Researcher: The target is a DUF4248 domain-containing protein from Bacteroidaceae, possibly a single domain of it: MIVDEEKFVIKAYLKADLARLYSPNLPAGYAMCKLRSWIRRNKELHAHMYEGGEGKGDHSYTRRQVRLIFEYLGEP

The starting nanobody, numbered sequentially along its chain, is: QVQLQESGGGLVQAGGSLRLSCAASGSISSINMIDWDRQAPGKQRELVATIDRDDYTYYADSVKGRFTISRDNAKNTVYLQMNSLKPEDTAVYYCNAPVFIRPLVELNYWGQGTQVTVSS

Predicted complex (target, then binder):
Amino acid sequence: MIVDEEKFVIKAYLKADLARLYSPNLPAGYAMCKLRSWIRRNKELHAHMYEGGEGKGDHSYTRRQVRLIFEYLGEP
Amino acid sequence: QVQLQESGGGLVQAGGSLRLSCAASGSISSINMIDWDRQAPGKQRELVATIDRDDYTYYADSVKGRFTISRDNAKNTVYLQMNSLKPEDTAVYYCNAPVFIRPLVELNYWGQGTQVTVSS
Repeated sequence: MIVDEEKFVIKAYLKADLARLYSPNLPAGYAMCKLRSWIRRNKELHAHMYEGGEGKGDHSYTRRQVRLIFEYLGEP
Repeated sequence: QVQLQESGGGLVQAGGSLRLSCAASGSISSINMIDWDRQAPGKQRELVATIDRDDYTYYADSVKGRFTISRDNAKNTVYLQMNSLKPEDTAVYYCNAPVFIRPLVELNYWGQGTQVTVSS
């Protein structure tokens, strides 16, 4: 099987790092605001984001959260 | 379907203060964040500050510590308090609402702008 080189790796990320993957031409802080807005607008995704006990003030998204983001918003 | 109206611009001396307002109307329930941008003569438009629905903020490095963005939900208005103004802050200031219509897809609604002029 040929590995798809564009495939994003599902793992924990700093929120700033993941946000810049989705918005590579934006400053990290603004990219984070945009990613948060996309998550919030997707009601099903938003409802599941913190079911694993993650904190909204955490600096990273967990692997569980990143999988959800990828599944609902698509790969960066 | 989103209308934005800026106000509060004017002429001020260096070191002075101004407060800009961005009043939103129309389909405002679709707005999750409001940005302030500025454009100086001969320069590209640049992001200055943003505030989202949860009051998280972002500021460009050039304005951190001098500018404060805030919102008044009852008036559907976002403010930019600009203190310690410098001549390089001279620009037309625009508010912008990115409205997210599909995953990773947005429409941007812009106001017509308000002039800020800082004299030395």

Modeller: Every structure and binding effect discussed here is computed, not measured.

Researcher: What does Asn32Tyr + Pro98Ser do, in the binder's CDR1 and CDR3?

Modeller: It is expected to hurt, so the starting design remains the parent. Asn32 only grazes the target's Ser37, Arg40 and Arg41, and Pro98 has no stable contact. The variant cannot be placed with confidence, which leaves the cause open.

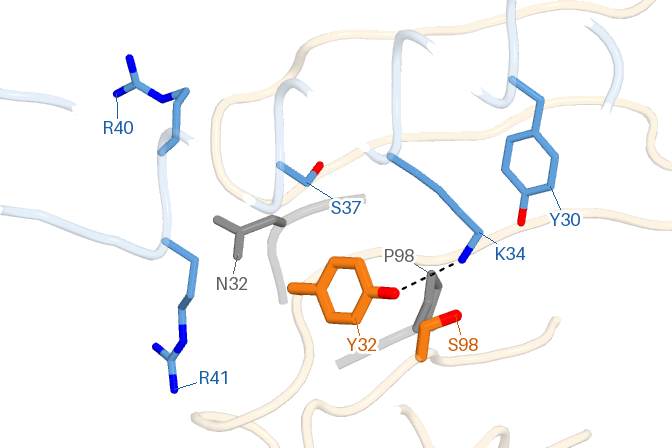
Asn32Tyr + Pro98Ser near the target's Tyr30, Ser37, Arg40 and Arg41, with old side chains gray, new ones orange and target residues blue. Here and below, any dashes link polar atoms that lie close in one sampled model; the discussion ignores those that don't recur across predictions.

Researcher: And Asp52Phe + Tyr58Phe, both in CDR2?

Modeller: That is far inferior by the score, with no reliable pose. In the parent, Asp52 forms a salt bridge with the target's Arg36, while Tyr58 rests on its Pro27, Gly29 and Tyr30. The swaps remove a charge and a hydroxyl, and either loss could matter.

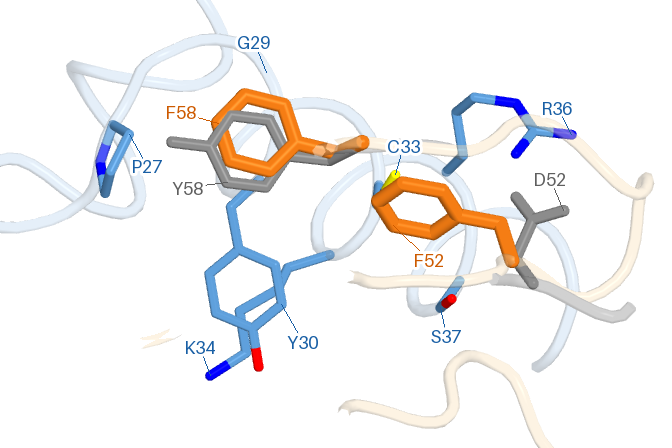
Asp52Phe + Tyr58Phe laid onto the parent's pose, near the target's Pro27, Tyr30 and Arg36.

Researcher: How does Asn32Asp + Phe100Leu fare, in CDR1 and CDR3?

Modeller: The modelled interaction gets stronger, and this becomes the parent. Asp32 turns a glancing contact into a hydrogen bond with the target's Ser37 and a salt bridge with Arg40. Phe100 lay on the target's Ser37 and Trp38, whereas Leu100 lies on Trp38 and Arg41. An acid plausibly suits these arginines, though the pair alone cannot assign credit.

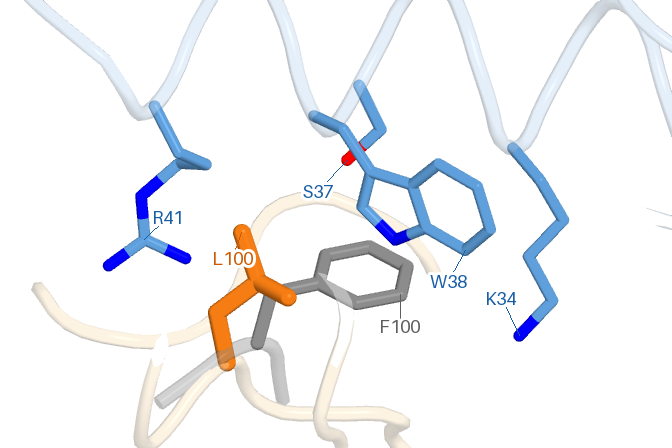
Phe100Leu beside the target's Ser37, Trp38 and Arg41.

Researcher: What about Val99Ile in CDR3?

Modeller: It is about level by the score and is not kept. Valine has no lasting contact, and the longer isoleucine merely brushes the target's Arg41.

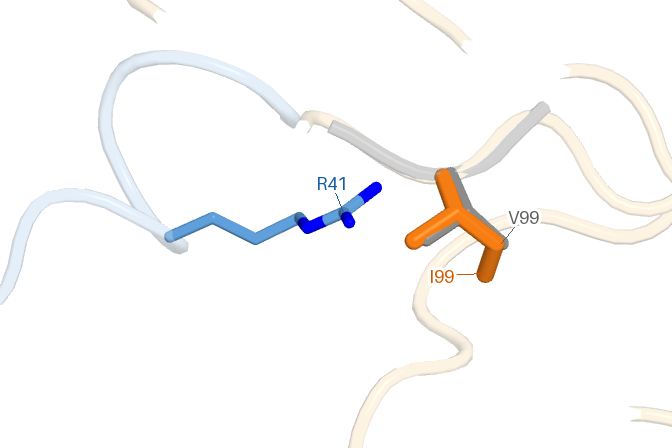
Val99Ile near the target's Arg41.

Researcher: Suppose CDR2 takes Tyr56Leu + Tyr58Ile.

Modeller: The modelled interaction gets much weaker. Leu56 preserves the contact with the target's Arg36 and adds Cys33, but Ile58 holds only Gly29, giving up Pro27 and Tyr30. Losing that coverage may be the cost, although both rings go at once.

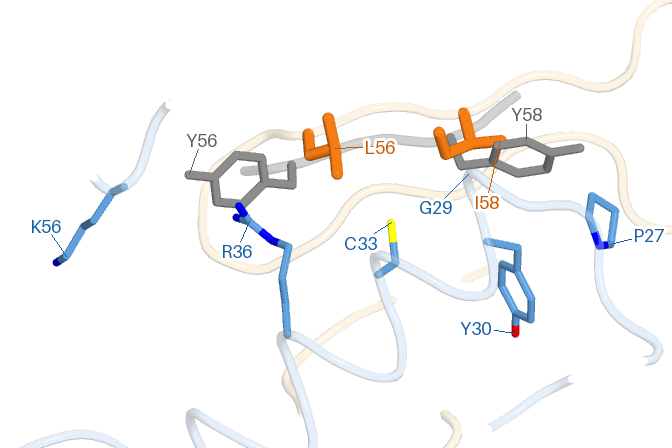
Tyr56Leu + Tyr58Ile with the target's Pro27, Gly29, Tyr30, Cys33 and Arg36.

Researcher: What happens with Asp32Ile alone?

Modeller: It is inferior by the score. Isoleucine still sits against the target's Ser37 and Arg41, but cannot make the hydrogen bond to Ser37 or the salt bridge to Arg40. The binder's Ser30 also loses a backbone hydrogen bond to Arg41. Packing apparently cannot replace the acid.

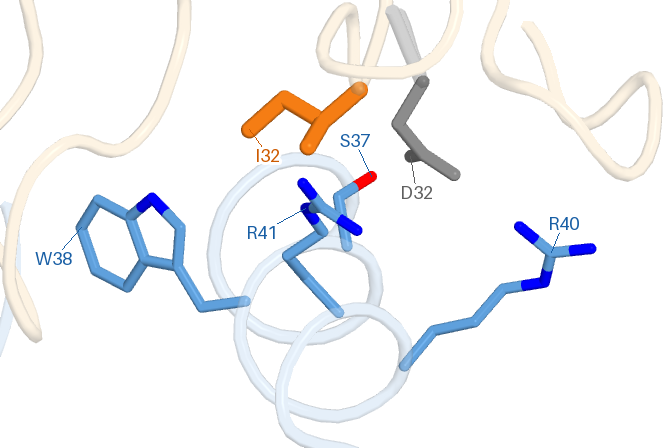
Asp32Ile among the target's Ser37, Arg40 and Arg41.

Researcher: And Tyr56Phe + Leu100Phe?

Modeller: That is expected to make little difference, so the parent stands. Phe56 leans on the target's Arg36 as tyrosine does, suggesting the hydroxyl is dispensable here. Phe100 keeps the target's Trp38 and trades Arg41 for Lys34.

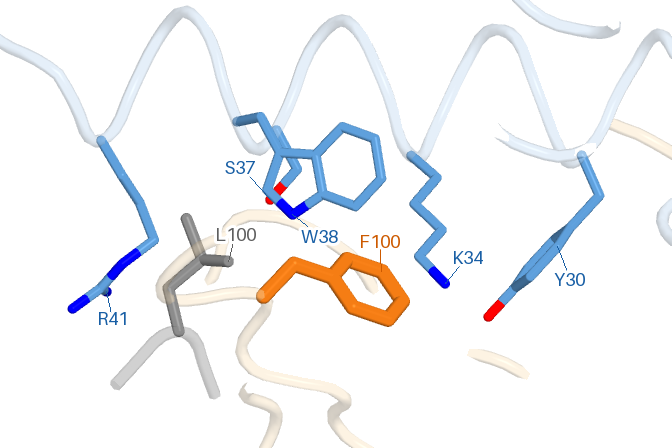
Leu100Phe beside the target's Lys34, Trp38 and Arg41.

Researcher: What comes of Ser30Ile + Pro98Trp, in CDR1 and CDR3?

Modeller: This variant is superior by the score and takes over as parent. Pro98 only skims the target's Lys34, while Trp98, long and with a ring NH, makes a hydrogen bond to the target's Tyr30. Ile30 retains serine's backbone bond to the target's Arg41. The binder's Asp32 also gains a salt bridge to that arginine, losing its hydrogen bond to Ser37. Neither swap can be credited separately.

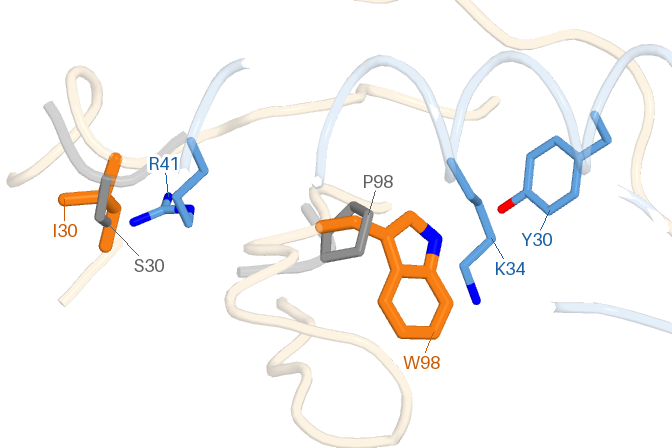
Ser30Ile + Pro98Trp with the target's Tyr30, Lys34 and Arg41.

Researcher: On that parent, what does Asp32Leu do?

Modeller: It is expected to hurt badly. Asp32 touches the target's Ser37 and pairs with Arg41, and with leucine no trustworthy pose emerges. As with isoleucine, the likely problem is a hydrocarbon side chain where the arginines favor a negative charge.

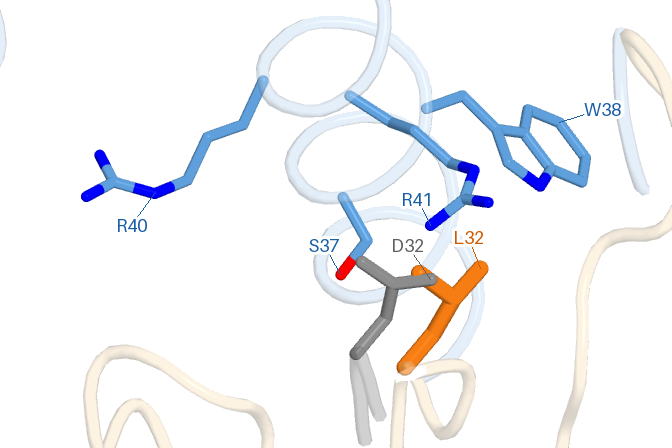
Asp32Leu near the target's Ser37, Arg40 and Arg41.

Researcher: How about Met33Tyr + Tyr58Met, in CDR1 and CDR2?

Modeller: The modelled interaction gets far weaker, and the placement is uncertain. The parent's flexible Met33 fits against the target's Tyr30, Cys33 and Lys34, and Tyr58 covers the same tyrosine. A rigid ring at 33 might crowd that surface, but the swap at 58 could equally be responsible.

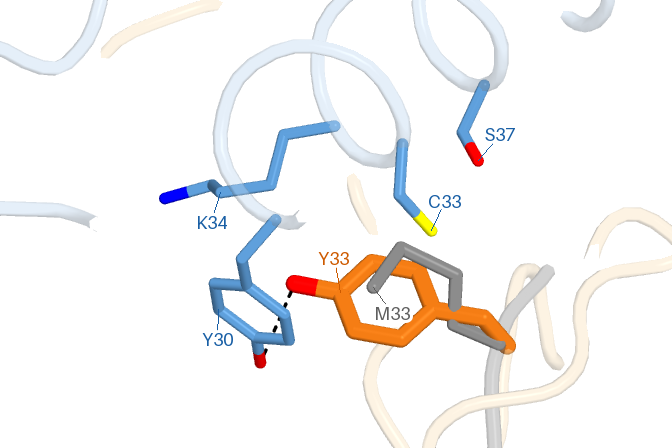
Met33Tyr beside the target's Tyr30, Cys33 and Lys34.

Researcher: And Tyr58Thr + Ile101Val, in CDR2 and CDR3?

Modeller: By the score, that is much inferior. Tyrosine's broad contact shrinks to threonine's light touch on the target's Gly29 and Cys33. Ile101 is already marginal, near the target's Trp38 and Arg41, and valine skims only Arg41. The larger contact loss points to position 58, without isolating it.

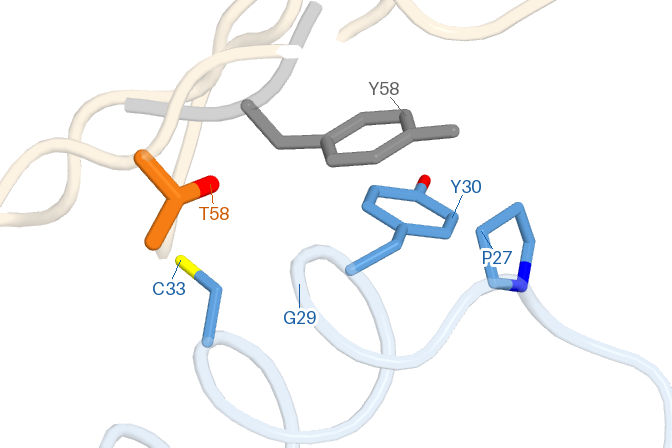
Tyr58Thr with the target's Pro27, Gly29, Tyr30 and Cys33.

Researcher: What about Arg53Tyr + Tyr58Leu in CDR2?

Modeller: The modelled interaction is essentially unchanged, and the parent stays. Tyr53 keeps the contact with the target's Arg40 without setting two positive charges together. Leu58 loses the target's Pro27 but holds Gly29 and Tyr30. Leucine may cover enough, or relief at 53 may offset a loss at 58.

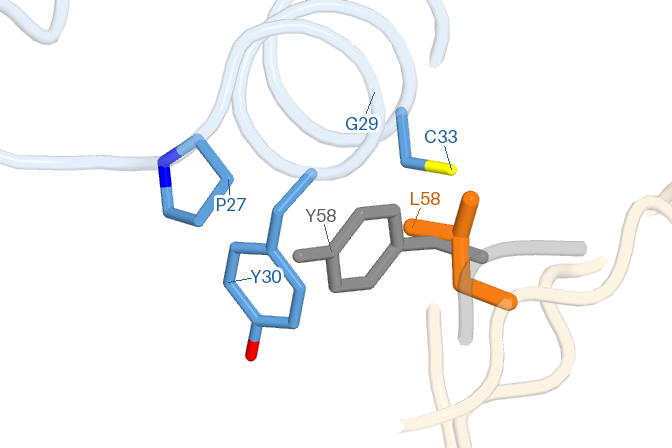
Tyr58Leu against the target's Pro27, Gly29 and Tyr30.

Researcher: What does Leu100Phe do by itself?

Modeller: It is expected neither to help nor to hurt, and is not adopted. Both side chains lie on the target's Lys34 and Ser37, with the same backbone hydrogen bond to Arg41. This suggests the earlier gain from Asn32Asp + Phe100Leu owes more to the aspartate.

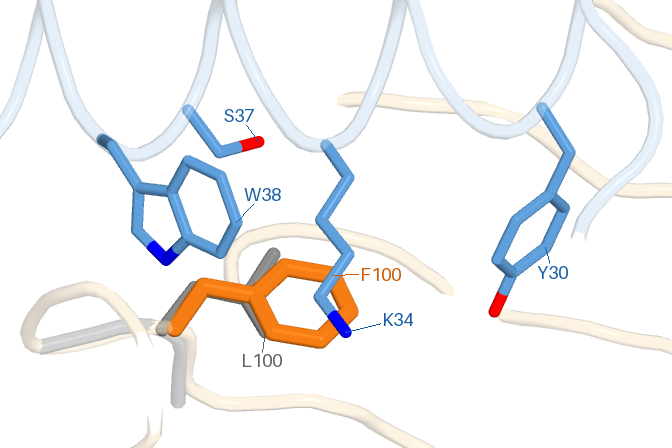
Leu100Phe beside the target's Lys34, Ser37 and Trp38.

Researcher: And Pro103Asn, further along CDR3?

Modeller: The modelled interaction weakens sharply. Proline nestles against the target's Tyr22, Trp38 and Leu73, whereas asparagine hardly reaches Leu73. The binder's Arg102 also loses its backbone hydrogen bond to Trp38. Proline probably supplies both a nonpolar surface for this patch and a useful constraint on the loop.

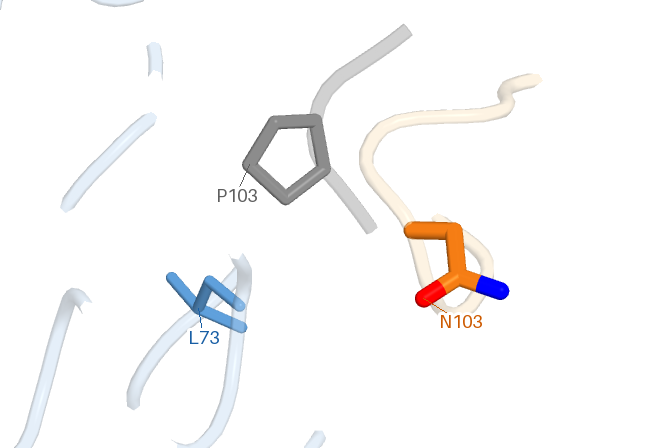
Pro103Asn near the target's Leu73, with the old binder laid onto the new pose.

Researcher: Suppose the charges change, with Arg53Glu + Tyr58Arg.

Modeller: That is expected to hurt greatly. Glu53 could in principle pair with the target's Arg40, but it forms no persistent contact. Arg58 touches the target's Cys33 instead of Pro27, Gly29 and Tyr30. A charged side chain seems poorly suited to that largely nonpolar patch, though the swaps are not separated.

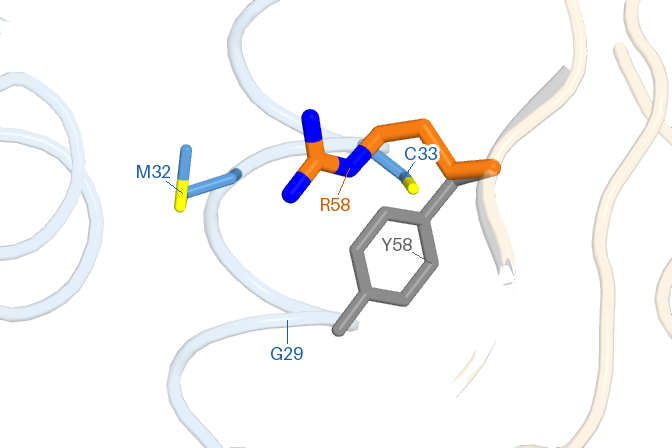
Tyr58Arg near the target's Gly29, Met32 and Cys33, with the old binder laid onto the new pose.

Researcher: How does Val99Ile fare on the present parent?

Modeller: Here it is superior by the score and is carried forward. Valine and isoleucine both just graze the target's Arg41, so the contacts do not explain the gain. The swap was neutral before Ile30 and Trp98 arrived, so its effect may depend on its neighbours.

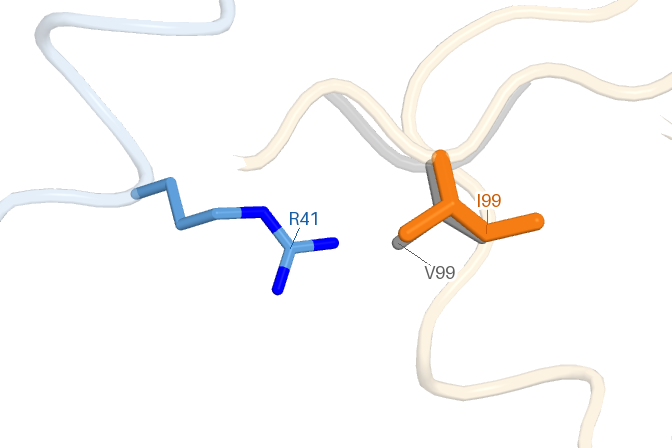
Val99Ile beside the target's Arg41.

Researcher: What about Tyr56Phe + Leu100Ile?

Modeller: The modelled interaction becomes much weaker. Phe56 still meets the target's Arg36. Ile100 keeps the target's Lys34 and Ser37 and adds Trp38, but loses the backbone bond to Arg41, while the binder's Pro103 slips off Tyr22. Since Phe56 was tolerated in another pair, I suspect that isoleucine's branching next to the backbone disturbs the loop.

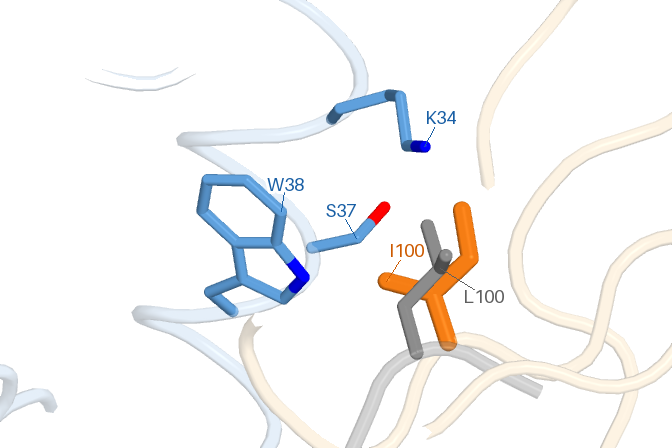
Leu100Ile with the target's Lys34, Ser37 and Trp38.

Researcher: And Ile99Asp?

Modeller: It is inferior by the score, even though a faint contact with the target's Arg41 becomes a salt bridge. The contacts leave this unexplained. Possibly the binder's Asp32 already satisfies that arginine, and another acid costs more in lost hydration than it returns.

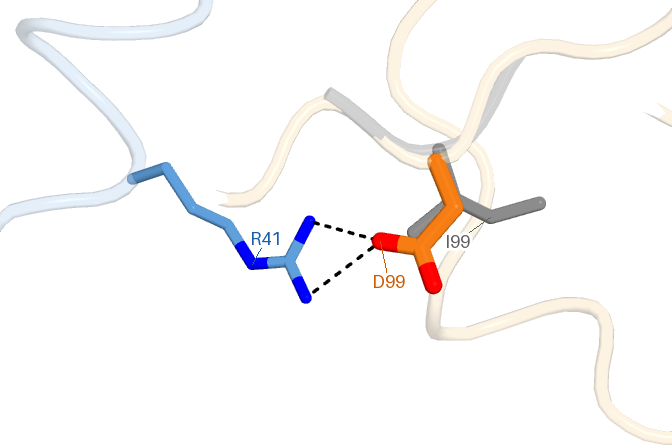
Ile99Asp beside the target's Arg41.

Researcher: What does Asp54Glu do in CDR2?

Modeller: No real change is expected, so the parent is retained. Aspartate forms a salt bridge with the target's Arg40. The longer glutamate rests against Arg40 and pairs with the target's Lys56 instead, apparently an even exchange.

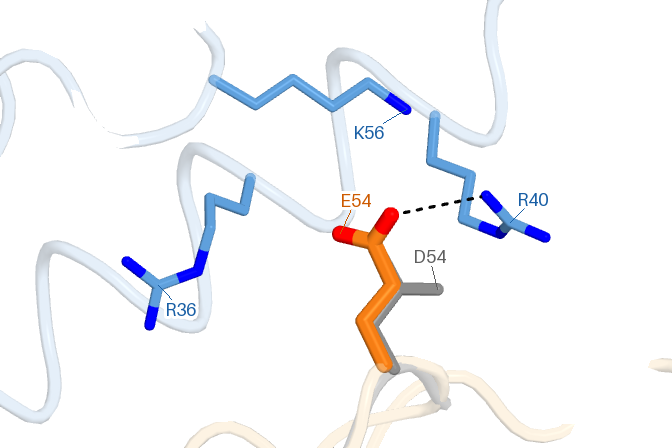
Asp54Glu among the target's Arg36, Arg40 and Lys56.

Researcher: Which design comes out best overall?

Modeller: The one carrying Ser30Ile + Asn32Asp + Pro98Trp + Val99Ile + Phe100Leu. It is far superior to the start by the score, with a confidently predicted interface: QVQLQESGGGLVQAGGSLRLSCAASGSISIIDMIDWDRQAPGKQRELVATIDRDDYTYYADSVKGRFTISRDNAKNTVYLQMNSLKPEDTAVYYCNAWILIRPLVELNYWGQGTQVTVSS

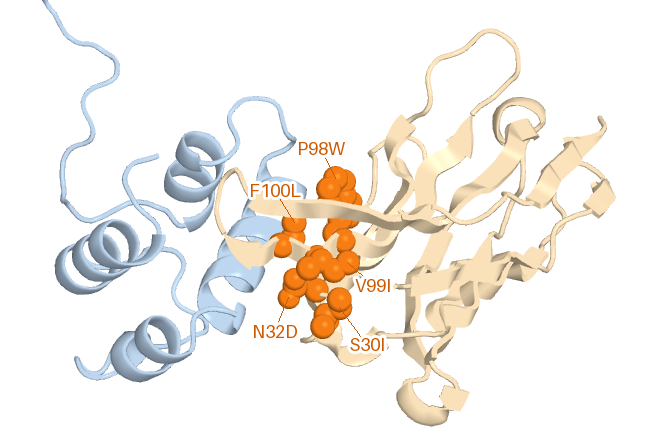
The whole final complex, with the target pale blue, the binder pale orange and side chains that differ from the start as orange spheres.

Researcher: So what does this target want from a binder?

Modeller: The predictions favor acids facing its basic helical surface. The binder's Asp32, Asp52, Asp54 and Glu106 pair with the target's Arg41, Arg36, Arg40 and Lys34, respectively. Asp32 has the clearest support, and glutamate also serves at 54.

They also favor enclosing the target's Tyr30, with packing from the binder's Met33, Leu47, Thr50 and Tyr58 and hydrogen bonds from Asp35 and Trp98. Tyrosine is the safest choice at 58, where only leucine, alongside Tyr53, holds level. In CDR3, they favor isoleucine at 99, leucine or phenylalanine at 100, and proline at 103 against the target's Tyr22, Trp38 and Leu73.

They argue against hydrophobic residues at binder position 32, asparagine at 103 and aspartate at 99, where even a new salt bridge does not pay. Less certainly, because the evidence comes from paired swaps, they discourage isoleucine at 100 and side chains at 58 that lose touch with the target's Tyr30.